The target was the Apple domain of human plasma kallikrein.

Target sequence: CHSKIYPGVDFGGEELNVTFVKGVNVCQETCTKMIRCQFFTYSLLPEDCKEEKCKCFLRLSMDGSPTRIAYGTQGSSGYSLRLC

Starting minibinder sequence: VTESIVKEIEEQYKELAKEYKGTGVSVNEFKVMFEIVTMLKILKRVGNPEKVQKELKEVIDKVFEKNLPEYLA

The two are predicted to dock like this:
């Protein structure tokens, strides 16, 4: 079970949805509640945020792992907790 | 990428392999976890992360491939 959230990391994959939420933990919860979501990225880029909410990118891939991992980004990424 | 850094990457593999072998975590998820933990740890300490990132990725992949047979056993 991997509840870790990786700051400064962007998990790339197929987009399921993008929603605005208040915090990275809410983004992880949103992914966990969505049956097809496997991993997420919560962006802290100023253009992705308004007020206290920022974009939560909900993603998947063929094998359940990010298809691209970017480092040094402004945001955090993690996995769905559904399989915990 | 120095010999000291390569040795550190190998030690990181051993620690993570002990934690995750036999836990039901897929090989692909383990590979991703190994890359992320290792990359984040090392990139914090280098002067130009963008210049070294590709070389680090190559070494991380080589260490993973070298040790994968033992992990699967």
């Amino acid at each position: 079970c991997h509840s870790k959230i990786y700051p400064g990391v962007d998990f790339g994959g197929e987009e399921l949805n993008v929603t605005f939420v208040k915090g990275v933990n809410v983004c992880q919860e949103t992914c966990t509640k969505m049956i097809r979501c496997q991993f997420f990225t919560y962006s802290l880029l100023p253009e992705d945020c308004k007020e206290e909410k920022c974009k939560c990118f909900l993603r998947l891939s063929m094998d359940g792992s990010p298809t691209r991992i970017a480092y040094g980004t402004q945001g955090s990424s993690g996995y769905s907790l559904r399989l915990c | 990428v120095t010999e000291s850094i390569v040795k550190e990457i190998e030690e990181q593999y051993k620690e993570l392999a002990k934690e995750y072998k036999g836990t039901g975590v897929s090989v692909n998820e383990f590979k991703v976890m190994f890359e992320i933990v290792t990359m984040l740890k090392i990139l914090k300490r280098v002067g130009n992360p963008e210049k070294v990132q590709k070389e680090l990725k190559e070494v991380i992949d080589k260490v993973f491939e070298k040790n994968l047979p033992e992990y699967l056993a």

All structures and effects described here were computational predictions, and none was confirmed by experiment.

## Variant 1: E29Q/V52L/K54R

In the starting design, which served as the first reference, Glu29 of helix 2 grazed target His2, while Val52 and Lys54 of helix 3 made no stable target contact. With E29Q/V52L/K54R, predicted affinity held, and the substitutions were not retained. Gln29 hydrogen-bonded to target His2, but binder Met33 and Leu43 lost their packing against target Tyr6 and Tyr71, respectively, which may have offset the new bond.

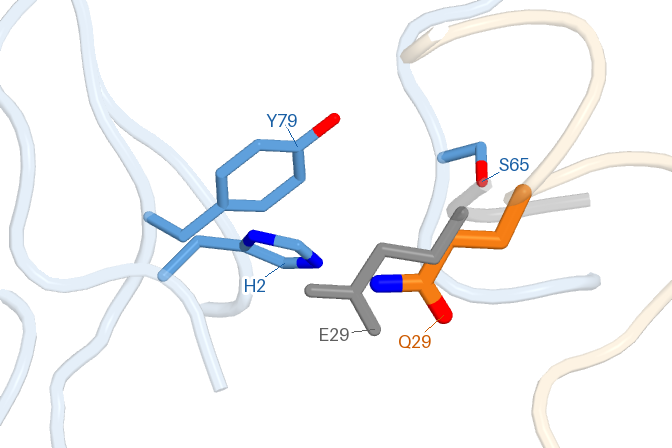
E29Q, with the old side chain in gray, the new one in orange, and target His2, Ser65 and Tyr79 in blue. Only one of the repeated predictions is pictured each time, with dashes for its possible hydrogen bonds; the discussion ignores those that don't recur across predictions.

## Variant 2: K31R

Lys31 of binder helix 2 had no consistent partner on the target. Placed in the reference, K31R seemed inconsequential for predicted binding and was set aside. The arginine preserved the positive charge and only brushed target Pro66, probably too lightly to matter.

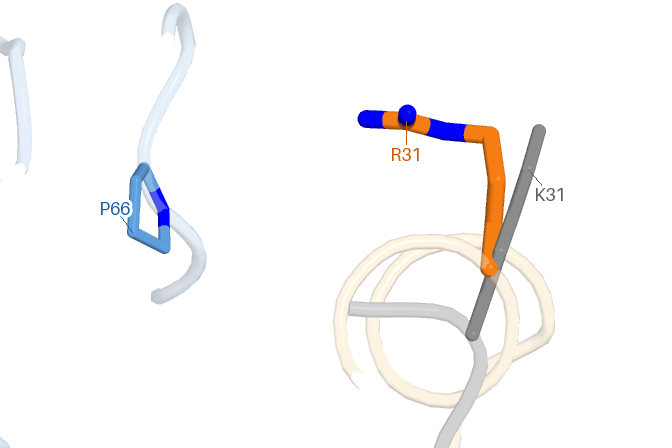
K31R beside target Pro66.

## Variant 3: Y20F

Y20F removed the hydroxyl from Tyr20, a helix 1 residue then lacking steady contact with the target. The predicted outcome was essentially no change in affinity, so tyrosine stayed. Phe20 rested against target His2, but this ring contact apparently brought little net benefit.

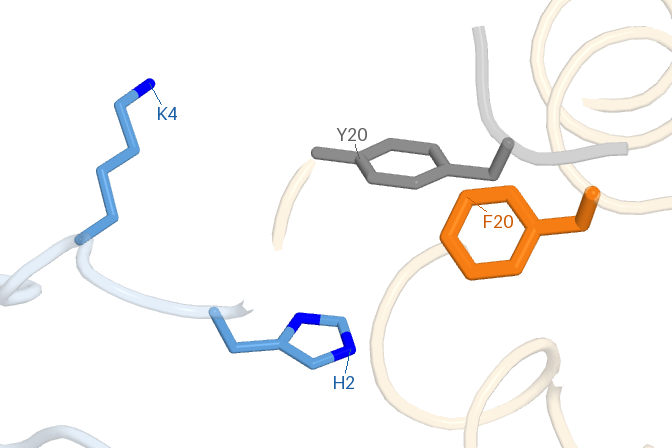
Y20F with target His2 and Lys4.

## Variant 4: L40N

L40N placed a small polar residue in helix 2, where Leu40 had packed against target Val9 and Tyr71. Relative to the reference, modelled affinity was neither raised nor lowered, and leucine was kept. Asn40 only skimmed target Pro7, Val9 and Tyr71. New hydrogen bonds from binder Tyr20 to target Lys4 and from binder Glu29 to target His2 may have compensated for the looser packing.

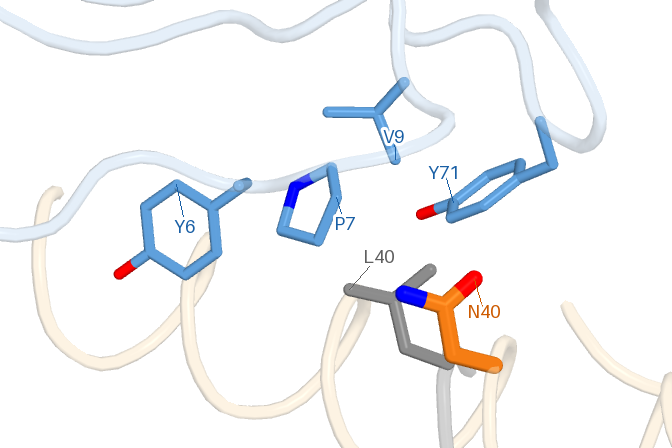
L40N with target Tyr6, Pro7, Val9 and Tyr71.

## Variant 5: E35S

Glu35 of helix 2 both hydrogen-bonded to target Tyr71 and lay against it. Computed affinity after E35S stood below that of the reference, and the substitution was rejected. Ser35 scarcely reached the tyrosine, suggesting that a polar side chain here needed glutamate's length to make either interaction.

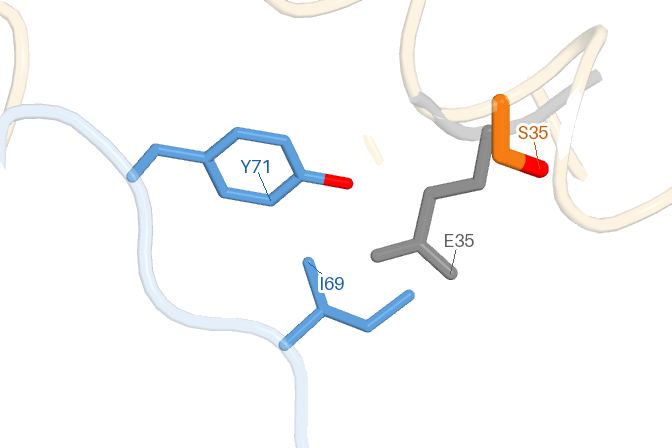
E35S near target Ile69 and Tyr71.

## Variant 6: I36F

Ile36 of helix 2 sat against target Tyr6, Phe11 and Ile69. In predicted binding, the I36F variant underperformed the reference by a wide margin and was discarded. The binder could no longer be placed reliably on the target, so no new contacts could be assigned. A plausible explanation was that the rigid phenyl ring was too large for this hydrophobic site.

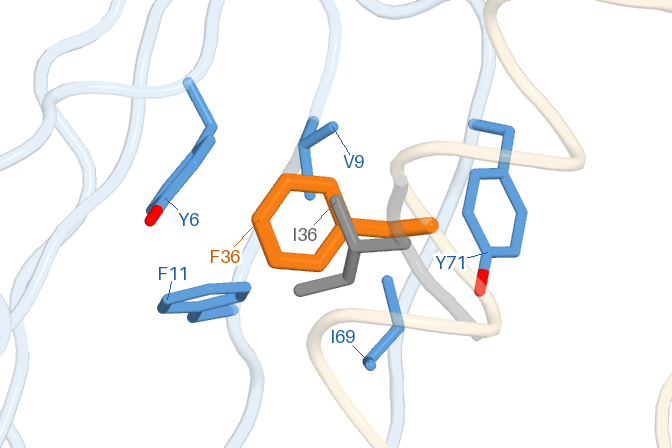
I36F with target Tyr6, Val9, Phe11, Ile69 and Tyr71.

## Variant 7: E29Q

E29Q, now made alone, neutralized the helix 2 glutamate that lightly touched target His2. As a result, predicted affinity probably decreased, and the reference was unchanged. Gln29 made only glancing contact with target Asp63, Gly64 and Ser65. Binder Met33 and Leu43 lost the same packing as in variant 1, this time without a hydrogen bond to target His2, which might explain the difference.

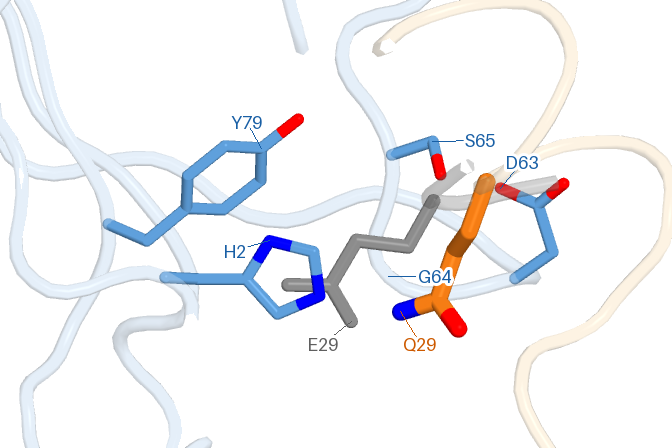
E29Q with target His2, Asp63, Gly64, Ser65 and Tyr79.

## Variant 8: L40N/K41I/E50K

This variant replaced Leu40, the neighbor of target Val9 and Tyr71, along with Lys41 of helix 2 and Glu50 of helix 3, neither of which steadily engaged the target. L40N/K41I/E50K appeared slightly unfavorable to modelled binding and was dropped. Asn40 touched the same two target residues only marginally, and the other new side chains found no partner. The hydrogen bonds gained in variant 4 did not reappear, but the small loss could not be traced to one substitution.

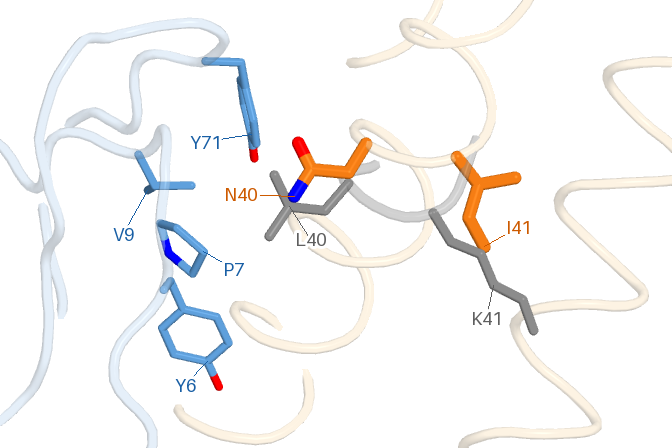
L40N and K41I with target Tyr6, Pro7, Val9 and Tyr71.

## Variant 9: E29Q/V37E/L40Q

Three helix 2 residues changed together: Glu29, which grazed target His2; Val37, which had no stable contact; and Leu40, which lay against target Val9 and Tyr71. For E29Q/V37E/L40Q, the predicted outcome was a gain of affinity, and this variant became the reference.

Glu37 formed a salt bridge with target Lys4. Gln40 hydrogen-bonded to the backbone of target Pro7 while still packing against Tyr71, and binder Gln29 and Val32 both settled against target Tyr79. The charge pairing plausibly helped, as may the reach of Gln40, one methylene longer than the asparagine tried earlier. No single substitution could be credited, however, and E29Q alone had probably been detrimental.

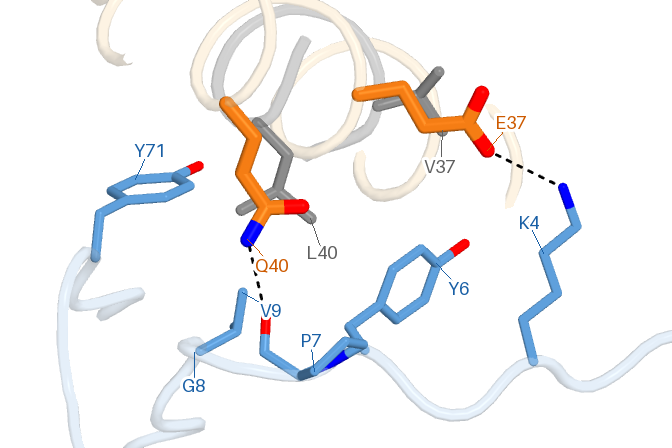
L40Q and V37E with target Lys4, Tyr6, Pro7, Gly8, Val9 and Tyr71.

## Variant 10: N48F

N48F put an aromatic ring in a binder loop, where Asn48 had made no persistent target contact. Relative to the new reference, computed affinity was probably lowered, so asparagine remained. Phe48 packed against target Tyr71 and Gly72, but binder Val32 lost contact with target Phe11 and Tyr79, and target Val9 exchanged binder Ile36 for Gln40. The added loop contact may have come at the expense of the seating of helix 2.

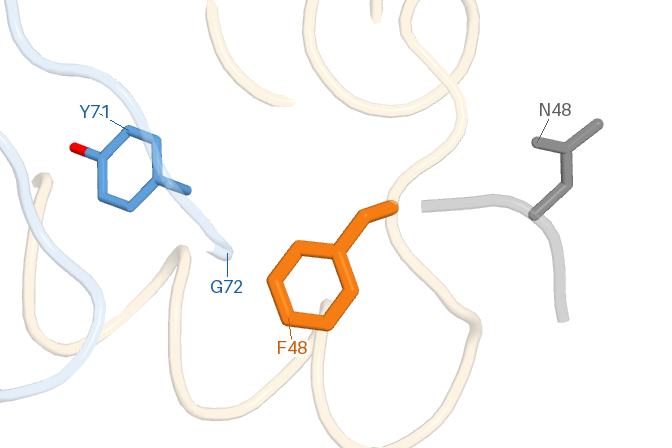
N48F near target Tyr71 and Gly72, with the old binder superimposed on the new pose.

## Variant 11: I36V

In the reference, binder Ile36 contacted target Tyr6, Val9, Phe11, Ile69 and Tyr71. Predicted affinity after I36V stood above that of the reference, and the substitution was carried forward. Val36 kept all these partners except Val9. Elsewhere, binder Glu19 gained a salt bridge to target Lys4, Asn28 a hydrogen bond to the backbone of target Asp63, and Val32 a contact with target Pro66, although Glu35 no longer packed against target Tyr71. Together with I36F, this suggested a tight site in which a smaller hydrophobic side chain let the surrounding residues fit better.

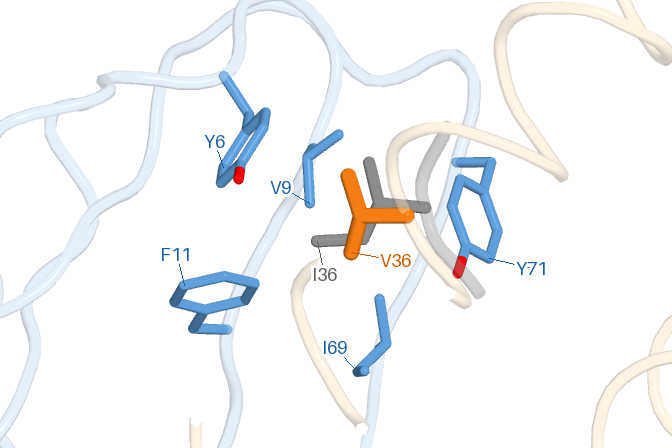
I36V with target Tyr6, Val9, Phe11, Ile69 and Tyr71.

## Variant 12: K66E

K66E reversed the charge of binder Lys66, a helix 3 residue with no lasting target contact. The variant's modelled binding paralleled that of the reference, and it was not adopted. Glu66 likewise found no partner, so charge here seemed to matter little, despite some shifts in the contacts of helix 2.

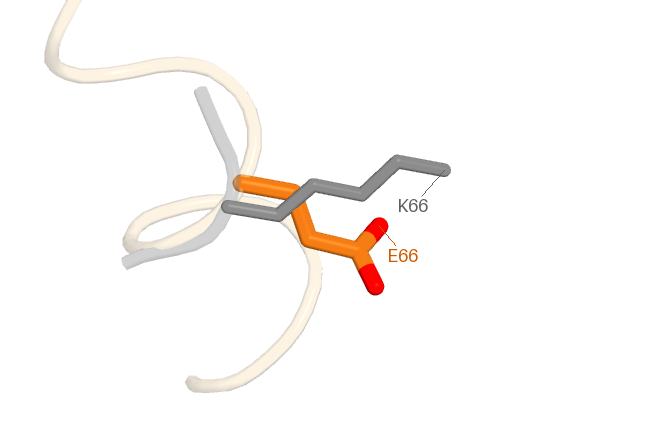
K66E, with no target residue close enough to be drawn.

## Variant 13: L16A

L16A shortened Leu16 of helix 1, which had no regular contact with the target. As a result, predicted affinity increased, and the variant became the reference. Ala16 did not engage the target either, and the contacts did not explain the gain.

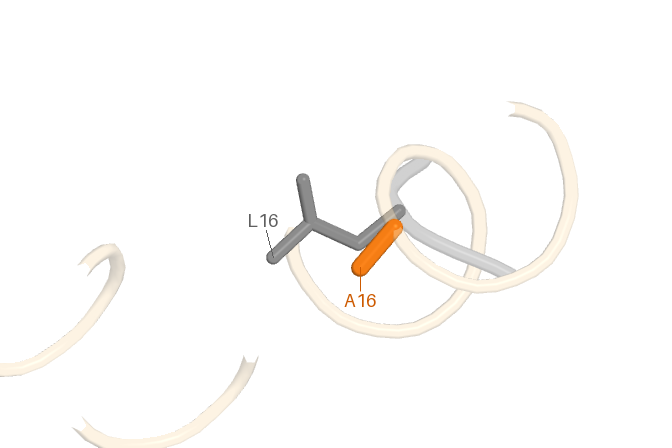
L16A, with no target residue near enough to appear.

## Variant 14: T23N

Thr23, in a binder loop, hydrogen-bonded to target His2. In the reference, T23N seemed to have little bearing on predicted binding, and threonine was retained. Asn23 packed against the histidine instead of bonding to it, and binder Val25 lost its contact there. New packing of binder Met33 against target Tyr79 and of binder Glu35 against target Tyr71 may have balanced these losses.

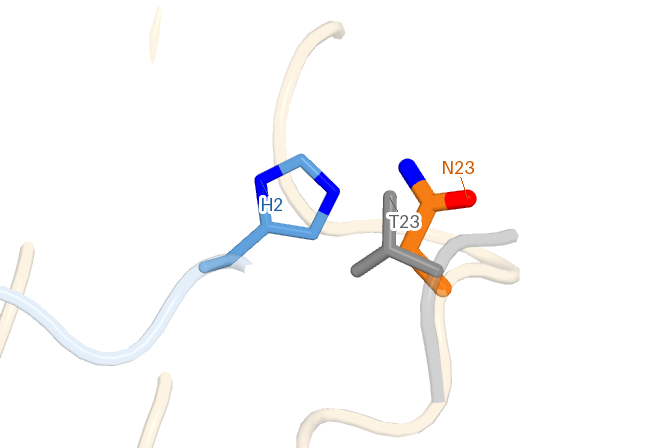
T23N beside target His2.

## The final design and the target's preferences

The best design was variant 13, which carried L16A/E29Q/I36V/V37E/L40Q and was predicted to bind far better than the starting design, with a confidently modelled interface.

Final sequence: VTESIVKEIEEQYKEAAKEYKGTGVSVNQFKVMFEVETMQKILKRVGNPEKVQKELKEVIDKVFEKNLPEYLA

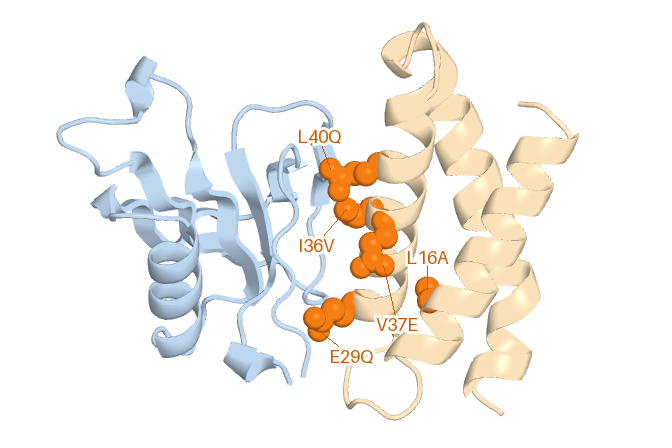
The final complex, with the target in pale blue, the binder in pale orange, and side chains that differ from the start as orange spheres.

The predictions favored an interface carried by binder helix 2, with compact hydrophobic residues at its center. Val36 fitted against target Tyr6, Phe11, Ile69 and Tyr71, and Val32 against target Phe11, Pro66 and Tyr79. Target Tyr71 was also covered by binder Met39, Leu43 and Gln53 and hydrogen-bonded by Glu35, whose long side chain was preferred to serine.

Around this center, the favored design offered polar side chains matched to their partners. Binder Glu19 and Glu37 paired with target Lys4, which also hydrogen-bonded to binder Tyr20, while Gln40 and Asn28 reached the target backbone at Pro7 and Asp63, respectively. Binder Tyr20, Thr23, Val25 and Met33 gathered around target His2. Alanine was preferred to leucine at binder position 16, for reasons that remained unclear.

The predictions argued most strongly against a bulky aromatic residue at binder position 36, plainly against shortening Glu35 to serine, and tentatively against phenylalanine at position 48 or E29Q on its own.